Engineer: A tryptophan sits on a strand in the middle of this site, with several arginines nearby. The target is a putative oxidoreductase from Actinomycetota, possibly just one domain.

Target: MMRRVWTDDHIDADYPVHGARFRSMRALPQPVGHLPIWIGGHAGVAIDRAIRVGDGWHGAFLTPDETRTRVATLRSARPESDFTISMRTRWDPLVDDRDEIVAELEQYLDIGVDHFVAEPSQRTLDGYLQSVEALAELFRCAGVEMAT

Starting minibinder, 71 residues: MDLKDLEITVLFDEDDPDYSTALVRDPDGNVSNVPLKNAKLEEKDDGVQLSFEFEDPDGKVIRVHVFKPLS

Structure prediction before any mutation:
């Protein structure tokens, strides 16, 4: 099984082909000719760098209010739709209030966040997968389409 | 699966580069959030140089270098 080669810090140590692939791509350039680089960080220096050289900005665990001011700055300088505003959240519908997750999502969308990376607090792969699946179902039921 | 079949987005954390990650989507649509070690982003006159290290299952460290021209 190769699906987990790239599973976040869970581990899947079964990638013998994986090791060979990395070696043959070690000096490599981007696999597909375009590699988006999103700059993370909340201080002004990070925002400035995202504007200068980023394909996007990635905020982490900011409230909607904290996100709004940063997005206003970013969009003033980078108004093009191919600059991505992404937000990492701690949404975990297995333990958090689901109506509150949807309400927070709607605030981010109104602010202009384009993409989300949910980081549920599950400590097992099964729990993580269950949480991600529940989140996808929650957003489907709420009529909200997530970017892929 | 070849690495060329993956969609990769790098999230370089300017506040703490050790917190940098890559989002990797495989052809089945599974997305993984992969930590990057010793990530560095250097601005050049004609682009940006990104480098980071990855530890394979055998414990060997592989360093990756990517140059992205400015658009």
């Amino acid at each position: 099984m190769m699906r987990r080669v790239w599973t976040d810090d869970h581990i899947d140590a079964d990638y013998p082909v994986h090791g060979a692939r990395f070696r043959s791509m070690r000096a490599l350039p981007q696999p597909v000719g375009h590699l988006p680089i999103w700059i993370g960080g909340h201080a002004g220096v990070a925002i400035d760098r995202a504007i200068r050289v980023g394909d996007g900005w990635h905020g982490a665990f900011l409230t909607p209010d904290e996100t709004r001011t940063r997005v206003a700055t970013l969009r003033s300088a980078r108004p093009e739709s191919d600059f991505t505003i992404s937000m990492r959240t701690r949404w975990d519908p297995l333990v958090d209030d689901r109506d509150e997750i949807v309400a927070e999502l709607e605030q981010y969308l109104d602010i202009g966040v384009d993409h989300f990376v949910a980081e549920p607090s599950q400590r097992t792969l099964d729990g993580y997968l269950q949480s991600v699946e529940a989140l996808a179902e929650l957003f489907r039921c709420a009529g909200v389409e997530m970017a892929t | 699966m070849d690495l060329k079949d993956l969609e990769i987005t790098v999230l370089f954390d300017e506040d703490d580069p050790d917190y940098s990650t890559a989002l990797v989507r495989d052809p089945d649509g599974n997305v993984s959030n992969v930590p990057l070690k010793n990530a560095k982003l250097e601005e050049k006159d004609d682009g940006v140089q990104l480098s980071f290290e990855f530890e394979d299952p055998d414990g060997k460290v592989i360093r990756v270098h990517v140059f992205k021209p400015l658009s």

How do they meet?

Analyst: Every structure and binding effect here is computed, not measured. The binder's first strand pairs with the target's through backbone hydrogen bonds to Pro36, Trp38 and Gly40. Binder Glu14 and Glu43 form salt bridges with target Arg49, on a helix, and Glu43 also reaches Arg52.

Engineer: In the first round, do the binder mutations p.Thr9Trp and p.Pro35Thr impair binding?

Analyst: No, predicted binding is preserved. Binder Thr9 lies against target Pro36 and Trp38, while the bulkier tryptophan keeps only Pro36. Binder position 35 makes no lasting contact either way. The start remains the running best.

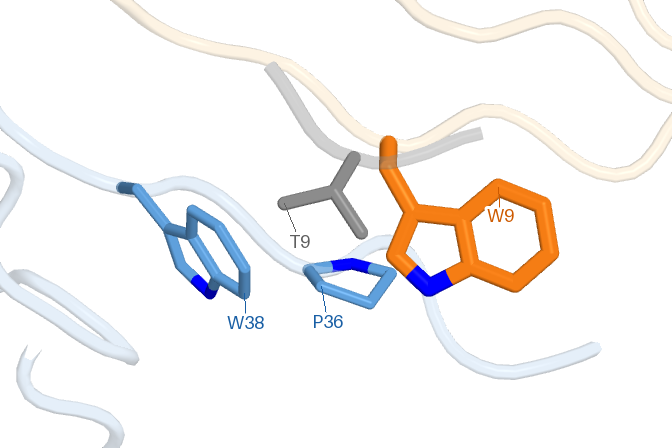
The p.Thr9Trp mutation beside target Pro36 and Trp38, with the old side chain gray, the new one orange and target residues blue. Throughout, dashed lines are the polar contacts of just the one model drawn; the text follows the consensus of the predictions, so the two can differ.

Engineer: Would I regret ordering p.Val10Leu, p.Asp13Gly, p.Glu14Arg and p.Arg63Lys together?

Analyst: Probably; predicted binding gets worse. Binder Arg14 puts a positive charge beside target Arg49, replacing a salt bridge with likely repulsion, and the backbone bond to Gly40 goes. Binder Leu10 also loses target Ile37, so the blame may be shared.

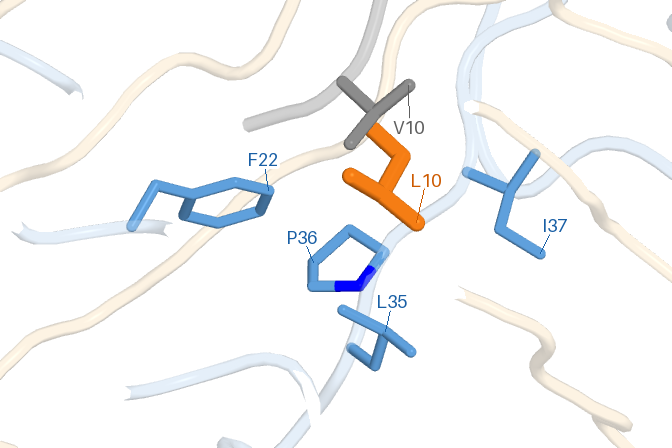
The p.Val10Leu mutation with target Leu35, Pro36 and Ile37.

Engineer: Could p.Lys4Glu, p.Leu11Gln, p.Arg25Glu and p.Pro35Asn cost the binder some grip?

Analyst: Yes, the modelled grip loosens greatly. Binder Gln11 keeps target Trp38 and His58 and adds a hydrogen bond to Arg88, but a polar amide may suit those rings less than leucine does. Binder position 25 also loses target Thr148.

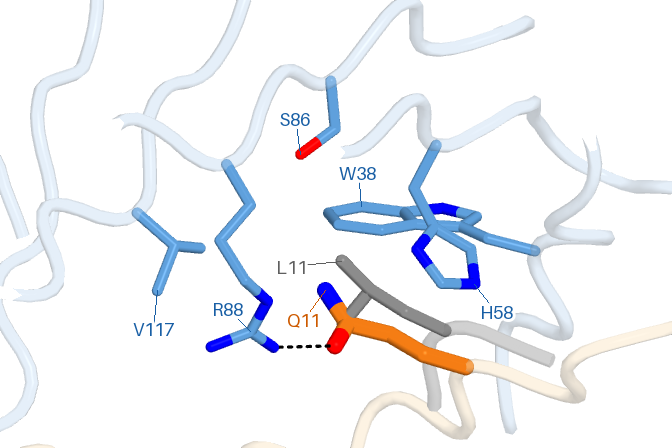
The p.Leu11Gln mutation with target Trp38, His58 and Arg88.

Engineer: Does a variant with p.Leu3Met, p.Arg25Tyr, p.Asp26Trp and p.Leu41Met lose or gain affinity?

Analyst: It loses predicted affinity. Binder Tyr25 finds target Arg4 and Trp6, but Met3 leaves target Arg21 and Phe22. Binder Met41 trades target Ile37 for Ile39 and drops its backbone bond to Arg49. As the pose moves, binder Asp15 also releases target Gly41 and His42.

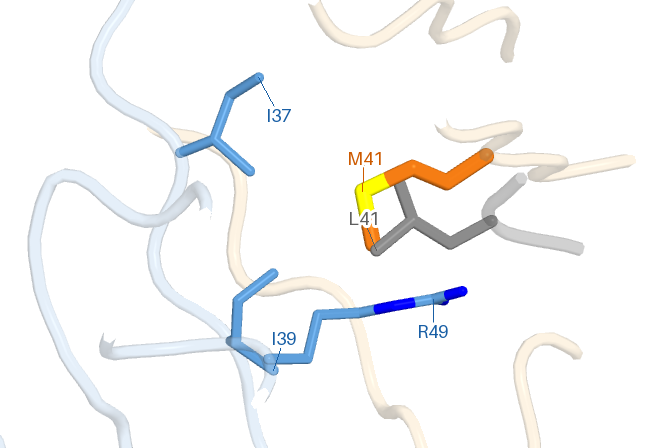
The p.Leu41Met mutation with target Ile37, Ile39 and Arg49.

Engineer: Do p.Glu14Leu, p.Phe54Leu and p.Arg63Lys push affinity up or down?

Analyst: Far down, in the prediction. Binder Leu14 rests against target Ile39, Ala46 and Arg49 but cannot form a salt bridge. Binder position 54, on a later strand, also loses target Phe22 when its ring goes.

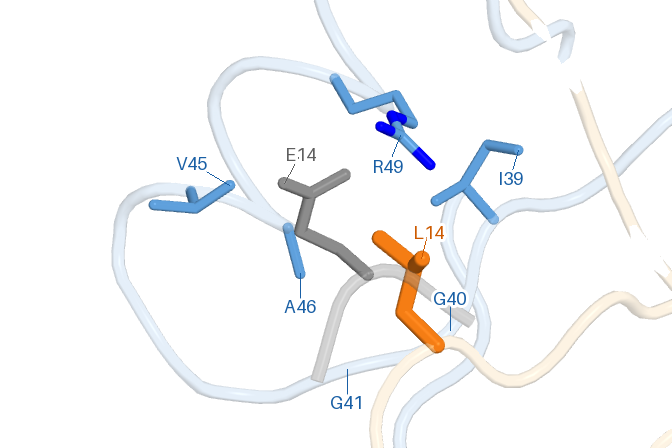
The p.Glu14Leu mutation with target Ile39, Ala46 and Arg49.

Engineer: Do p.Glu14Asp and p.Glu43Gln leave binding unchanged?

Analyst: No, computed binding drops sharply. Binder Asp14 keeps the glutamate's contacts, whereas neutral Gln43 gives up salt bridges to target Arg49 and Arg52 and packing on Val53. That makes Gln43 the likelier cause.

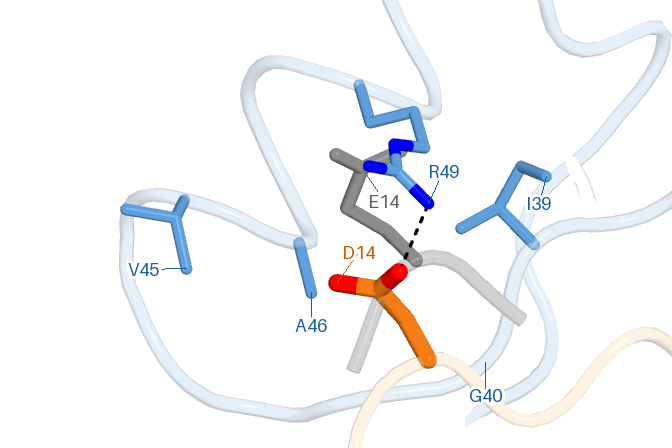
The p.Glu14Asp mutation with target Gly40, Ala46 and Arg49.

Engineer: Is binding impaired by p.Asp15Asn with p.Glu43Asp?

Analyst: Yes, severely, by the prediction. Binder Asp43 keeps both salt bridges but, one carbon shorter, misses target Val53. In the binder's loop, Asn15 loses the hydrogen bond to target His42's backbone and only grazes Gly41. Either change could matter.

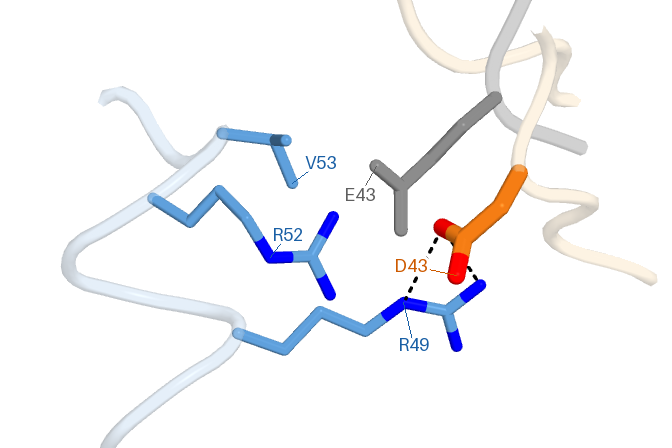
The p.Glu43Asp mutation with target Arg49, Arg52 and Val53.

Engineer: Would I regret ordering p.Asp2Asn with p.Glu14Asp?

Analyst: No, predicted binding improves, and this becomes the running best. Binder Asp14 holds target Gly40, Ala46 and Arg49 as before, and Asn2 only brushes target Arg26, so the contacts don't explain the gain. The result does strengthen the case against Gln43 earlier.

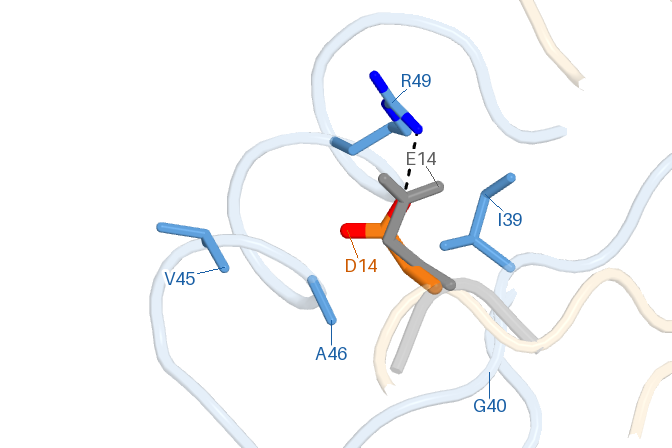
The p.Glu14Asp mutation beside target Gly40, Ala46 and Arg49.

Engineer: Could p.Asn30Leu, p.Asp46Gln and p.Pro57Ile loosen the grip?

Analyst: No, the modelled grip stays about the same. All three are in binder loops, and none of the new side chains settles on the target. The running best stands.

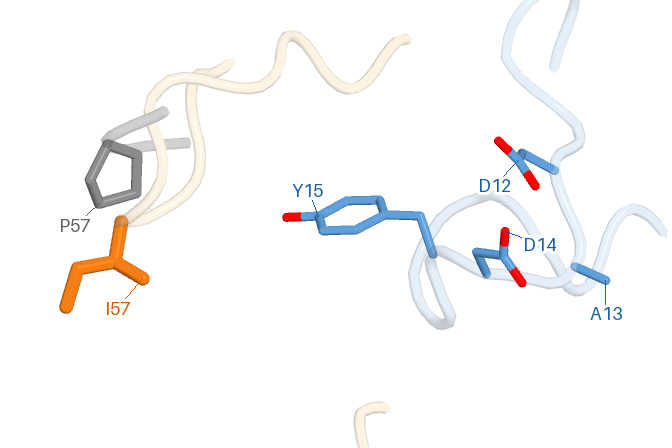
The p.Pro57Ile mutation near target Asp12, Ala13, Asp14 and Tyr15.

Engineer: Is affinity lost or gained with p.Phe12Val, p.Asp13Ser and p.Asp56Gly?

Analyst: Much of the predicted affinity is lost. Binder Val12 keeps the backbone pairing but no longer covers target Ile39, suggesting that the ring matters. Binder Ser13 meets target Gly40, while binder Asp14 slips off Ala46.

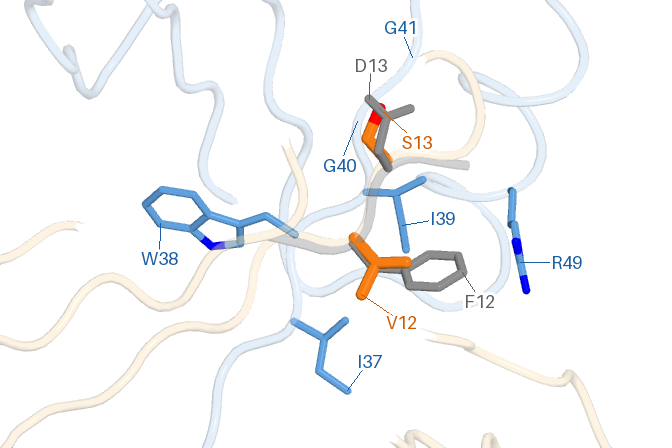
The p.Phe12Val and p.Asp13Ser mutations with target Trp38, Ile39 and Gly40.

Engineer: Which way do p.Met1Ser, p.Leu3Val and p.Asn33Glu push affinity?

Analyst: Up, as computed, so all three enter the running best. Asn33, on the binder's third strand, only skims target Arg88, whereas glutamate forms a salt bridge with it. That is the plausible source, since the other two merely shed faint contacts.

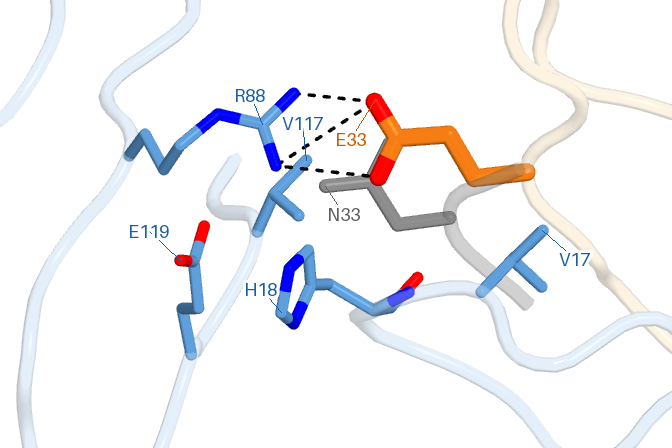
The p.Asn33Glu mutation with target Arg88, Val117 and Glu119.

Engineer: Is binding unchanged by p.Glu33Phe, p.Phe54Met, p.Glu55Gln and p.Lys60Ser?

Analyst: No, predicted binding goes down. Binder Phe33 exchanges the bridge to target Arg88 for packing on Val117, and binder Met54 adds target Phe22. The extra hydrophobic contact apparently doesn't make up for the lost charge pair.

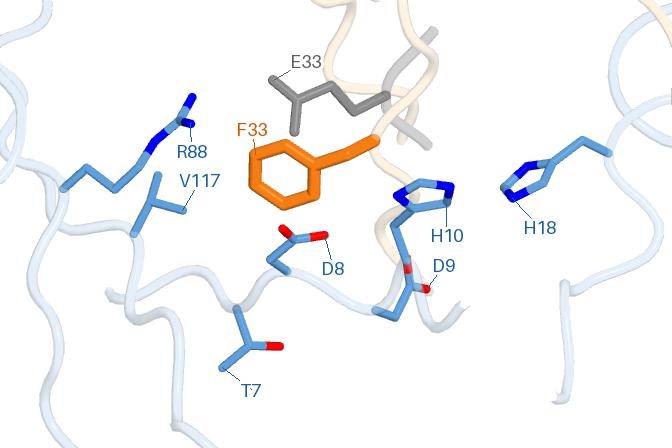
The p.Glu33Phe mutation with target Arg88 and Val117.

Engineer: Do p.Lys4Val and p.Gln49Arg impair binding?

Analyst: No, it is predicted to hold. Neither binder position engages the target before or after, and neither mutation is kept.

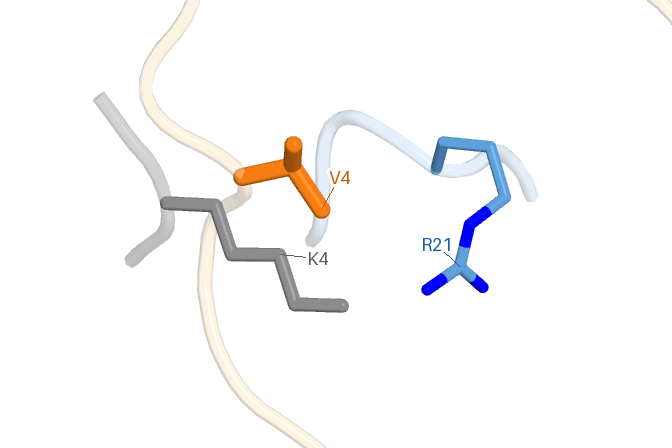
The p.Lys4Val mutation near target Arg21, with the old binder laid onto the new pose.

Engineer: Would I regret ordering p.Lys4Glu, p.Ser32Thr and p.Lys60Ala?

Analyst: Not really; expected binding is about level, and the running best stays. Binder Glu4 just brushes target Pro29, and the others make no lasting contact. That suggests Glu4 was not the trouble in round three.

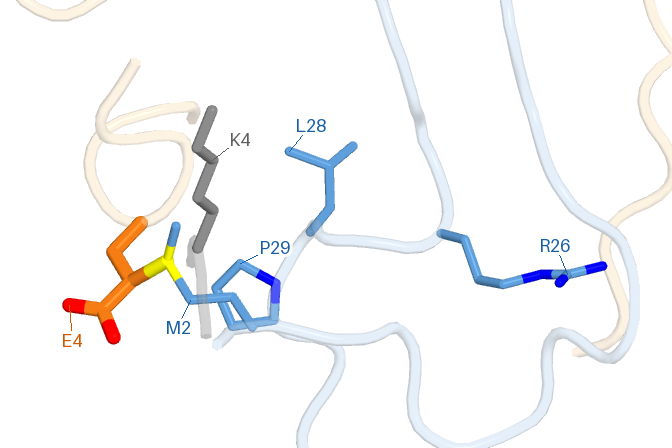
The p.Lys4Glu mutation near target Arg26, Leu28 and Pro29.

Engineer: Could p.Leu11Ile, p.Phe12Tyr, p.Glu55Thr and p.Val66Phe cost some grip?

Analyst: No, the modelled grip tightens, and all four join the running best. Binder Ile11 stays on target Trp38 and His58, and Tyr12 keeps a ring on Ile39. Binder Phe66 swaps target Trp6 for Ile37, which binder Val10 releases, and retains Leu35. Binder Leu23 also reaches target Trp38. Better hydrophobic packing may explain it, though no mutation is isolated.

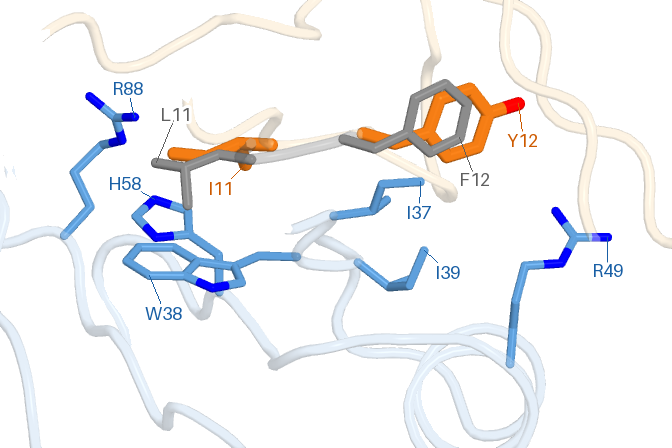
The p.Phe12Tyr and p.Leu11Ile mutations with target Trp38, Ile39 and His58.

Engineer: Does adding p.Lys4Asp and p.Val61Glu lose or gain affinity?

Analyst: Neither, in the prediction, so they are left out. Binder Asp4 picks up target Gln30 without evident benefit, and binder position 61 stays clear of the target.

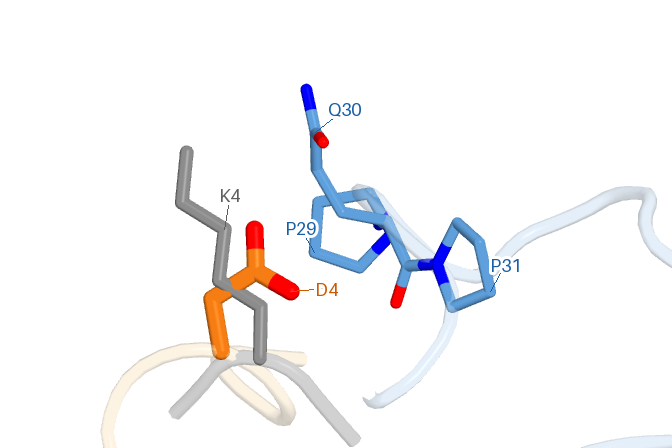
The p.Lys4Asp mutation with target Pro29, Gln30 and Pro31, with the old binder laid onto the new pose.

Engineer: Do p.Glu7Arg, p.Asp26Arg, p.Val31Arg and p.Leu41Ile move affinity up or down?

Analyst: Neither direction, the prediction suggests, and the running best holds. Binder Arg31 gains a hydrogen bond to the backbone of target Ala147, but the other new arginines find no partner. Binder Ile41 leans on target Arg49 as leucine does.

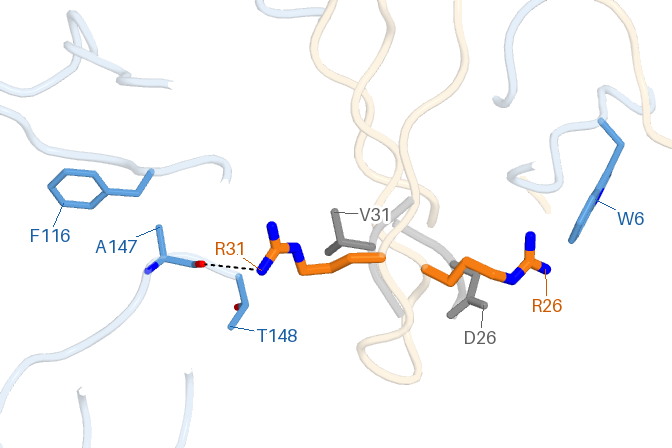
The p.Val31Arg and p.Asp26Arg mutations near target Ala147 and Thr148, with the old binder laid onto the new pose.

Engineer: Do p.Glu7Gln and p.Val24Leu leave binding unchanged?

Analyst: Yes, essentially, as computed, and they aren't kept. Binder Leu24 meets target Phe22 just as valine does, and binder position 7 stays out of contact.

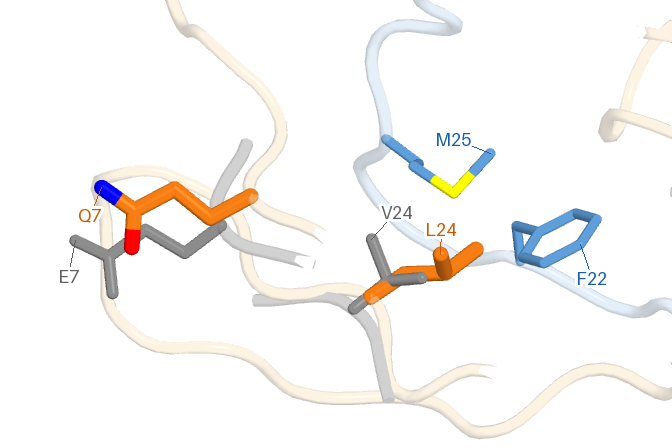
The p.Glu7Gln and p.Val24Leu mutations near target Phe22 and Met25, with the old binder laid onto the new pose.

Engineer: Which design is best overall?

Analyst: The one from round fifteen, which also carries the mutations of rounds eight and eleven. It is predicted to bind far better than the start, with a confidently modelled interface.

Its sequence: SNVKDLEITVIYDDDDPDYSTALVRDPDGNVSEVPLKNAKLEEKDDGVQLSFEFTDPDGKVIRVHFFKPLS

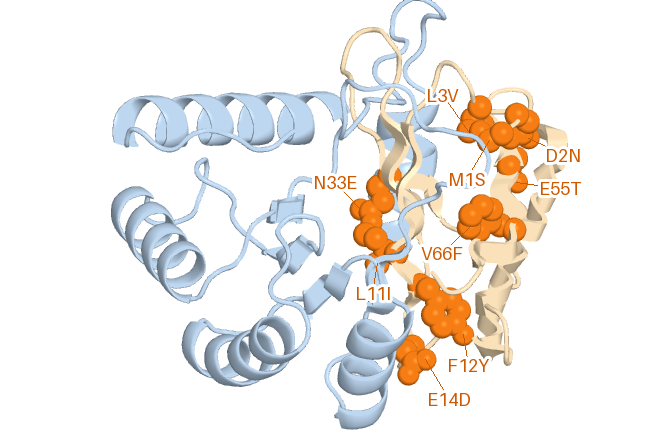
The whole final complex, target pale blue and binder pale orange, with side chains that differ from the start as orange spheres.

Engineer: So what does this target want from a binder?

Analyst: The predictions favor a strand paired with target Pro36, Trp38 and Gly40, backed by hydrophobic side chains. That means leucine or isoleucine at binder position 11 against target Trp38 and His58, an aromatic at 12 over Ile39, and Val10 and Phe66 covering Leu35 and Ile37.

Around that core they favor acids: binder Asp14 or Glu14 for target Arg49, Glu43 for Arg49 and Arg52 with the length to reach Val53, Glu33 for Arg88, and Asp15 for the His42 backbone.

They disfavor variants that neutralize or reverse those charges, shorten Glu43, make position 11 polar or shrink position 12. Changes at the fringe, such as binder position 4, mostly do little. Because the mutations come in groups, each of these preferences is an inference.